The target is an effector-associated domain-containing protein from Caldilineaceae.

Target sequence: MSNKRLANIPDGPNTRTTRPLAGRQFAALMDALCATFSFEEIRSLAREGLGIEPDDIAAGVNRRQYVFELLVWCERGAHMQEFVAAALAAKPDATELAALAEQLGFAGNAGTPG

Starting minibinder sequence: SLAFAKDRQAGVLGSLIDSLEKKGVDPGVVKKLRKLFKKVEEATLETFEKRFEKVLKELRKVVKKEKDENLEEDLQFLEVLKKRFKKMLKEENQ

Predicted structure:
């Protein structure tokens, strides 16, 4: 897969939502989640939103490291859309997270056609 | 893949530099960090760790002066990422 990103093309409703995020986009998502949720809330999101035990995936005592590890797992397993949707559902007033999610193609609909 | 891991880790590094700028860290220091960071963005898989470490050396000085727990955590996270990339590269090369 080419590493070339077409920054002017939205990633939203097309099948490209399974592409790994560019590093800047990944970091922005990580930062938005850390700004929106406490450490305990991140763990609850994973448990309730993904049905997993996040401590089995992420070991960091540092919230950013924890979220990083969790997001890497989500990306590898095609869970990113589901996780972001759960986060937006948990805090619908998180304007910055919502705007970022739309830019990245995670606009609250499933986003997976199939 | 190592290419995705490299790009991701560079993104995290750039984000910390952005945070320092927002906190009002000395603009000359931020400018130096961004110059070094450009070299990280241009790195190959084999040059990435060395260039990343050059940025970390400057970041360690800045973060210690700031005495900010969140920045210290961010720095520790970057140290973990550097070690993780090194391990991944070693495993790839056998």
């Amino acid at each position: 897969m080419s590493n070339k990103r077409l920054a002017n093309i939205p990633d939203g409703p097309n099948t490209r939502t399974t592409r790994p995020l560019a590093g800047r986009q990944f970091a922005a998502l990580m930062d938005a989640l850390c700004a929106t949720f406490s450490f305990e809330e991140i763990r609850s999101l994973a448990r309730e939103g993904l049905g997993i035990e996040p401590d089995d995936i992420a070991a960091g005592v540092n919230r950013r490291q924890y979220v990083f590890e969790l997001l890497v797992w989500c990306e590898r397993g095609a869970h990113m859309q589901e996780f972001v949707a759960a986060a937006l559902a948990a805090k619908p007033d998180a304007t910055e997270l919502a705007a970022l999610a739309e830019q990245l193609g995670f606009a609250g609909n499933a986003g997976t056609p199939g | 893949s190592l290419a995705f891991a490299k790009d991701r880790q560079a993104g995290v590094l750039g984000s910390l530099i952005d945070s320092l700028e927002k906190k009002g860290v000395d603009p000359g220091v931020v400018k130096k960090l961004r110059k070094l960071f450009k070299k990280v963005e241009e790195a190959t898989l084999e040059t990435f760790e060395k260039r990343f470490e050059k940025v970390l050396k400057e970041l360690r000085k800045v973060v210690k002066k700031e005495k900010d727990e969140n920045l210290e955590e961010d720095l520790q996270f970057l140290e973990v990422l550097k070690k993780r990339f090194k391990k991944m590269l070693k495993e790839e090369n056998q």

Every structure and effect we discuss is a computed prediction, unconfirmed by experiment.

## Variant 1: F4->Y, R8->M

In terms of predicted binding, F4->Y with R8->M is a large step backward from the starting design, our baseline until something beats it. In the binder's first helix, Y4 keeps the contact with target P20 and adds a hydrogen bond to target E75. M8 still lies against target F26 and F68, but gives up V72 and the salt bridge to E75. The new hydrogen bond may be poor compensation for that charge pair.

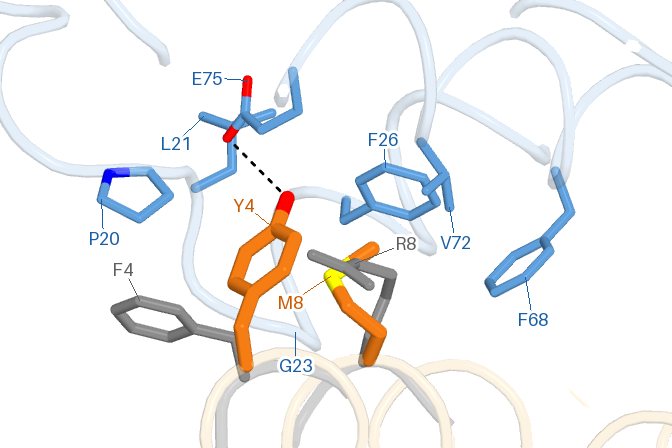
R8->M and F4->Y near target P20, F26, F68 and E75, with old side chains gray, new ones orange and target residues blue. In every panel, a dashed line is a polar contact in that particular model; only those that persist from model to model count as bonds in the text.

## Variant 2: S19->K

With S19->K in place, predicted binding falls. This first-helix serine has no lasting contact with the target. Lysine brings a positive charge close to target R64, so repulsion is the likely cost.

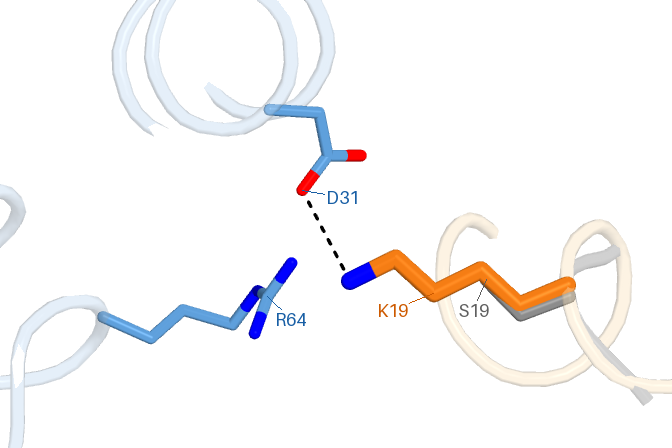
S19->K with target D31 and R64.

## Variant 3: F4->Y, D7->E

Note that F4->Y with D7->E greatly weakens predicted affinity. Y4 leaves target P20 for V72 and E75, while binder R8 trades target V72 for a hydrogen bond to the L21 backbone. E7 preserves aspartate's hydrogen bond to the target G23 backbone and rests against A22 and G23. Tyrosine is a suspect, appearing in both large losses so far, but neither isolates it.

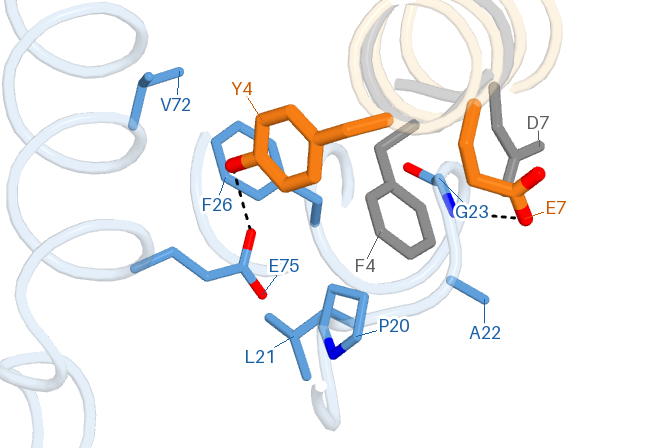
F4->Y and D7->E with target P20, A22, G23, V72 and E75.

## Variant 4: S15->H, E73->Q

Our model estimates that S15->H with E73->Q sharply diminishes binding. Histidine exchanges serine's hydrogen bond to target D31 for contact with A27 and A28, and fourth-helix Q73 lets go of target N62. Target R24 gains a salt bridge from binder D18 but also a like-charged neighbor, binder R34. Histidine's bulk may be shifting the fit.

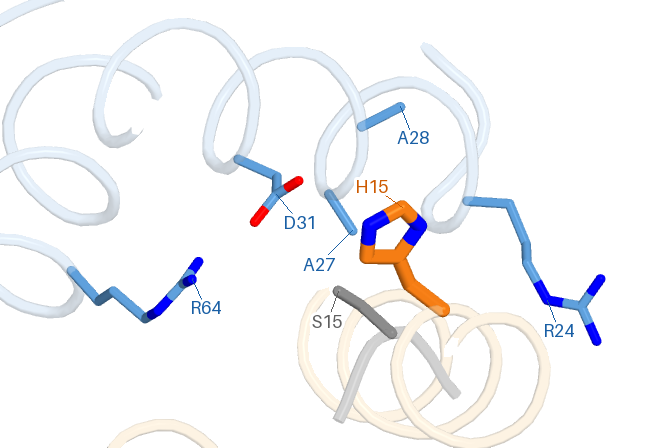
S15->H with target R24, A27, A28 and D31.

## Variant 5: V12->Q, S15->A

Built from the baseline, the variant with V12->Q and S15->A is predicted to be the stronger binder. In the first helix, Q12 retains valine's contacts with target M30 and F68, reaches A27 and hydrogen-bonds to R64. A15 surrenders the bond to target D31 and only grazes the surface, while binder R8 again trades target V72 for the L21 backbone. Glutamine plausibly suits a greasy patch with a charged rim, though we cannot divide the credit. Both replacements enter the baseline.

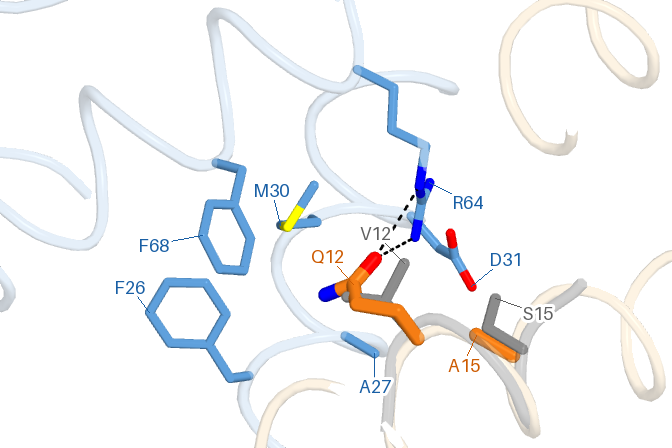
V12->Q and S15->A with target A27, M30, D31, R64 and F68.

## Variant 6: Q76->R, F77->M

Swapping in Q76->R and F77->M is expected to leave a much weaker binder. In the fourth helix, Q76 brushes target N62, whereas arginine finds no stable partner. M77 keeps the ring's contacts with target R64, Q65 and F68 and adds M30. These contacts do not explain so large a loss.

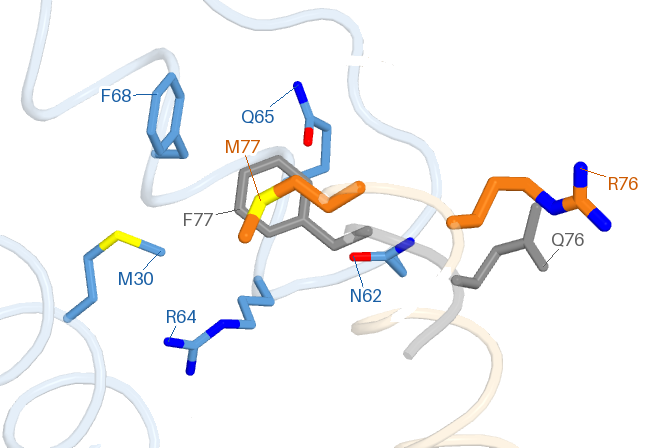
F77->M and Q76->R with target M30, N62, R64, Q65 and F68.

## Variant 7: E73->Q, F77->M

For computed binding, E73->Q with F77->M is a step back from the baseline. Q73 still meets target N62, and M77 again adds target M30. Methionine's flexibility could be costly, as could removing a negative charge near the target's arginines, but the contacts settle neither idea.

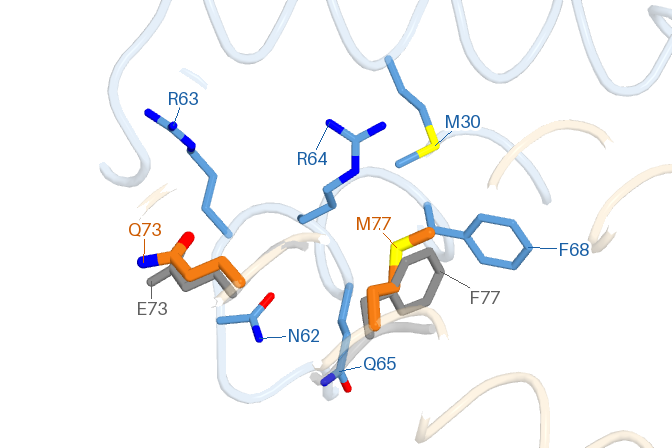
F77->M and E73->Q with target M30, N62, R63, R64 and F68.

## Variant 8: R8->P

With R8->P in place, predicted binding falls steeply. Arginine bonds to the target's L21 backbone, lies along F26 and F68, and pairs with E75. The proline variant cannot be placed reliably, so its contacts are unknown. Proline lacks both reach and charge, and probably disturbs the first helix too.

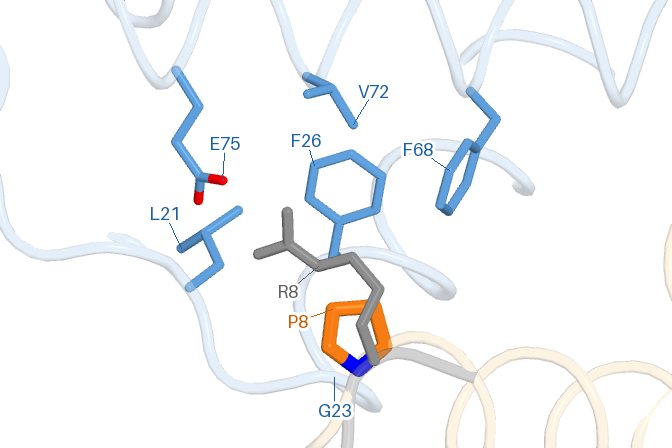
R8->P laid onto the baseline's pose, with target L21, F26, F68 and E75.

## Variant 9: F77->L

Notice that F77->L improves predicted affinity. Leucine touches the same target residues as phenylalanine, R64, Q65 and F68, so the partners alone offer no explanation. Perhaps a smaller, helix-friendly hydrophobic side chain settles more comfortably among them. L77 joins Q12 and A15 in the baseline.

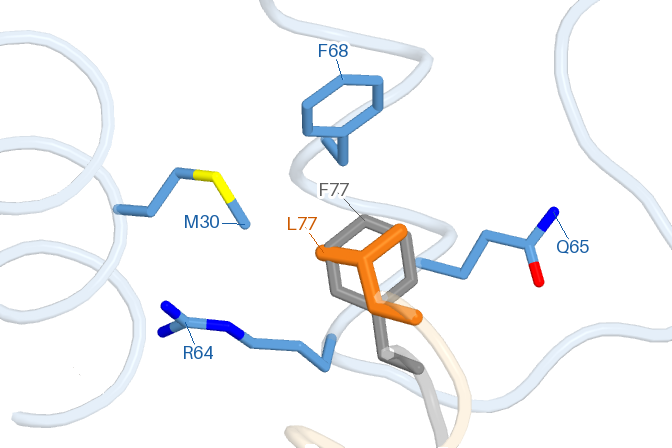
F77->L with target M30, R64, Q65 and F68.

## Variant 10: R8->V

Our model estimates that R8->V greatly diminishes binding. Valine still touches target F26 and F68 but loses the polar links to L21 and E75. Binder L77 and V80 also slip away from target R64 and Q65, respectively. Together with methionine and proline, this suggests that position 8 needs arginine's charged tip as well as its greasy stem.

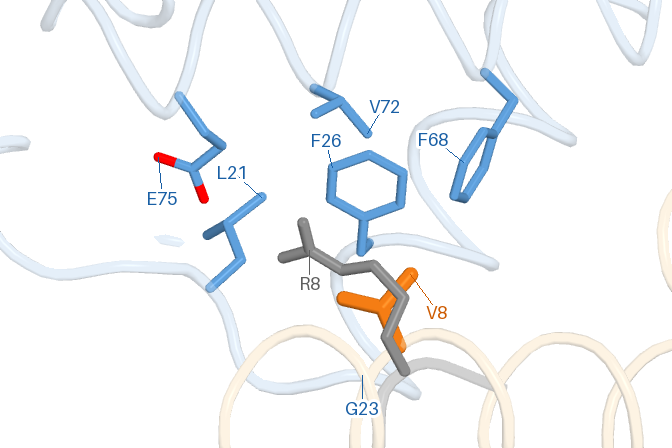
R8->V with target L21, F26, F68 and E75.

## Variant 11: E73->R, R84->K

Made from the baseline, the variant with E73->R and R84->K is a far weaker binder in the prediction. R73 stays against target N62 despite its reversed charge. Farther along the fourth helix, the shorter K84 only skims target E69, where arginine forms a salt bridge. Binder R8 also loses its bond to target L21. Either the broken links or the charge reversal could be responsible.

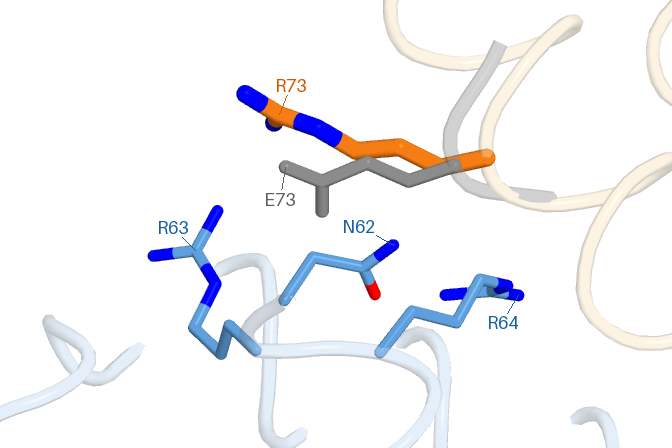
E73->R with target N62, R63 and R64.

## Variant 12: L81->I

Swapping in L81->I is predicted to leave the binder weaker. Both side chains reach target F68 from the fourth helix, and binder Q12 even picks up target A27, so no lost partner explains it. Isoleucine branches closer to the backbone and may fit the ring or the helix less well.

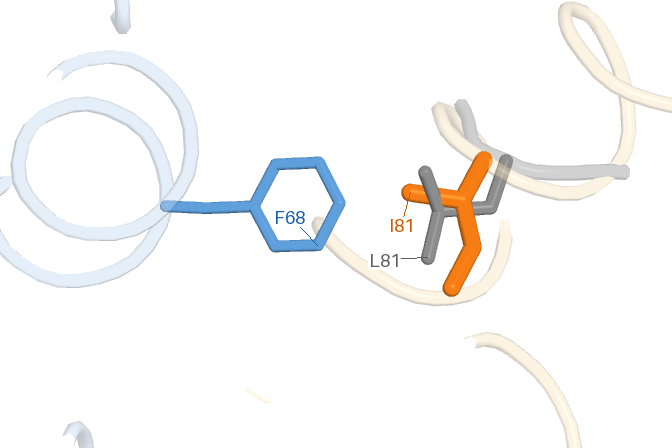
L81->I with target F68.

## Variant 13: D74->S

In terms of predicted binding, D74->S is neither a gain nor a loss. The fourth-helix salt bridge to target R64 becomes a hydrogen bond, and binder E73 gains a bond to that arginine's backbone, while binder V80 leaves target Q65. These changes may cancel out. The baseline keeps D74.

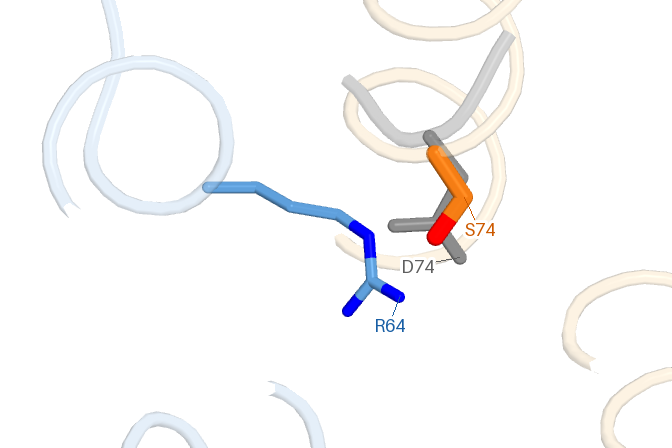
D74->S with target R64.

## Variant 14: L77->V, R84->N

With L77->V and R84->N in place, modeled binding drops sharply. Valine holds target R64 and Q65 but no longer reaches F68, and asparagine forfeits the salt bridge to target E69. Both side chains may simply be too short, although their effects cannot be separated.

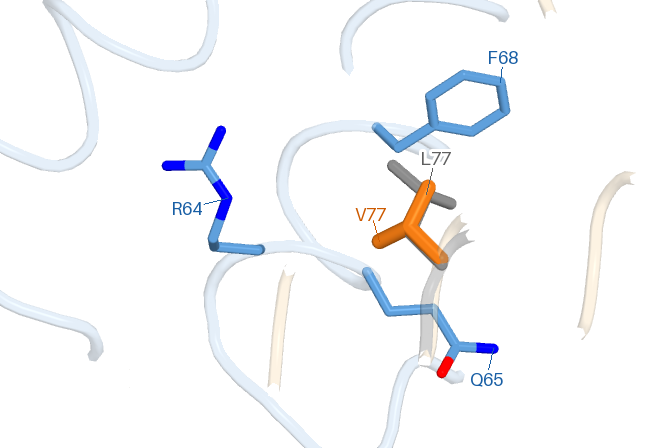
L77->V with target R64, Q65 and F68, the old binder laid onto the new pose.

## Variant 15: L77->I

Note that L77->I leaves predicted affinity about as it is. Isoleucine keeps leucine's partners, including target F68, and adds M30. Target R64 loses its hydrogen bond from binder Q12 but gains contacts with binder N70 and E73, apparently an even trade. Leucine stays in the baseline.

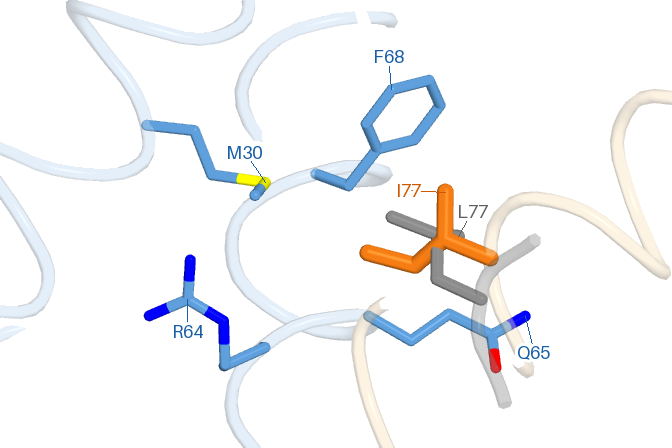
L77->I with target M30, R64, Q65 and F68.

## Variant 16: D7->E, Q12->E

By our model's estimate, D7->E with Q12->E severely diminishes binding. The longer E7 loses the hydrogen bond to the target G23 backbone. E12 forms a salt bridge with target R64 and touches A27, but leaves M30. E7 keeps its bond in variant 3, so its behavior seems to depend on context, and a charge at 12 may sit poorly beside target F68.

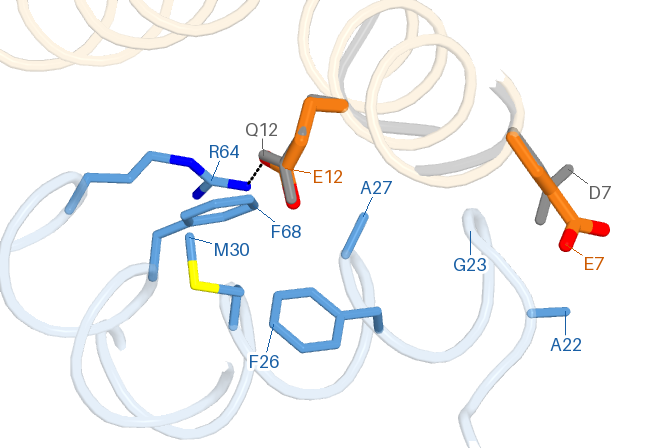
Q12->E and D7->E with target G23, A27, M30, R64 and F68.

## Variant 17: Q76->N

Built from the baseline, the Q76->N variant is predicted to bind neither more strongly nor more weakly. In this baseline Q76 hydrogen-bonds to target N62, which the shorter asparagine scarcely reaches. That bond appears to contribute little, and Q76 stays.

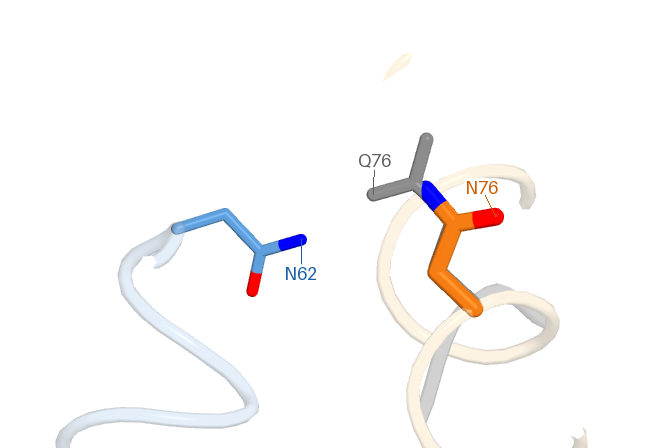
Q76->N with target N62.

## What this target wants

The best design carries V12->Q, S15->A and F77->L. It is predicted to bind far better than the starting design, with a confidently modeled interface.

Final sequence: SLAFAKDRQAGQLGALIDSLEKKGVDPGVVKKLRKLFKKVEEATLETFEKRFEKVLKELRKVVKKEKDENLEEDLQLLEVLKKRFKKMLKEENQ

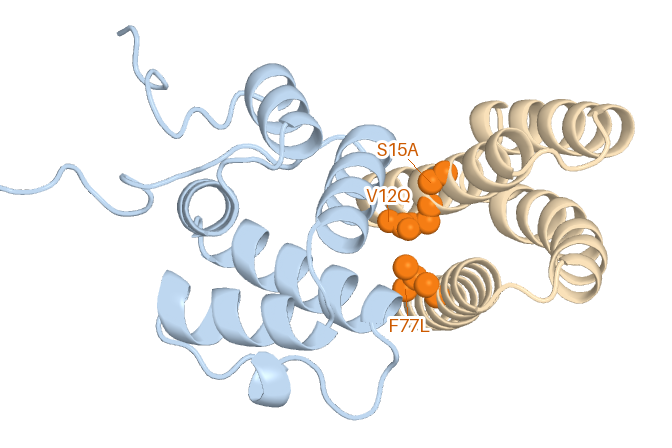
The final complex, with the target pale blue, the binder pale orange and side chains that differ from the start as orange spheres.

The predictions favor a binder whose first and fourth helices cover target F68 and surround it with polar links. On the first helix, the clearest requirement is arginine at 8, spanning target F26 and F68 and pairing with E75. Neutral glutamine at 12 and small alanine at 15 are favored as a pair. Binder F4 and D7 are best retained, though neither is changed alone.

On the fourth helix, the predictions favor leucine or isoleucine at 77, leucine at 81 and probably arginine at 84, opposite target E69. Position 74 tolerates serine, and 76 tolerates asparagine.

They disfavor proline or a purely hydrophobic side chain at binder position 8, and lysine at 19, near target R64. Less certainly, since the evidence comes from paired replacements, they also argue against removing the negative charge at 73, adding arginine at 76, or using methionine or valine at 77.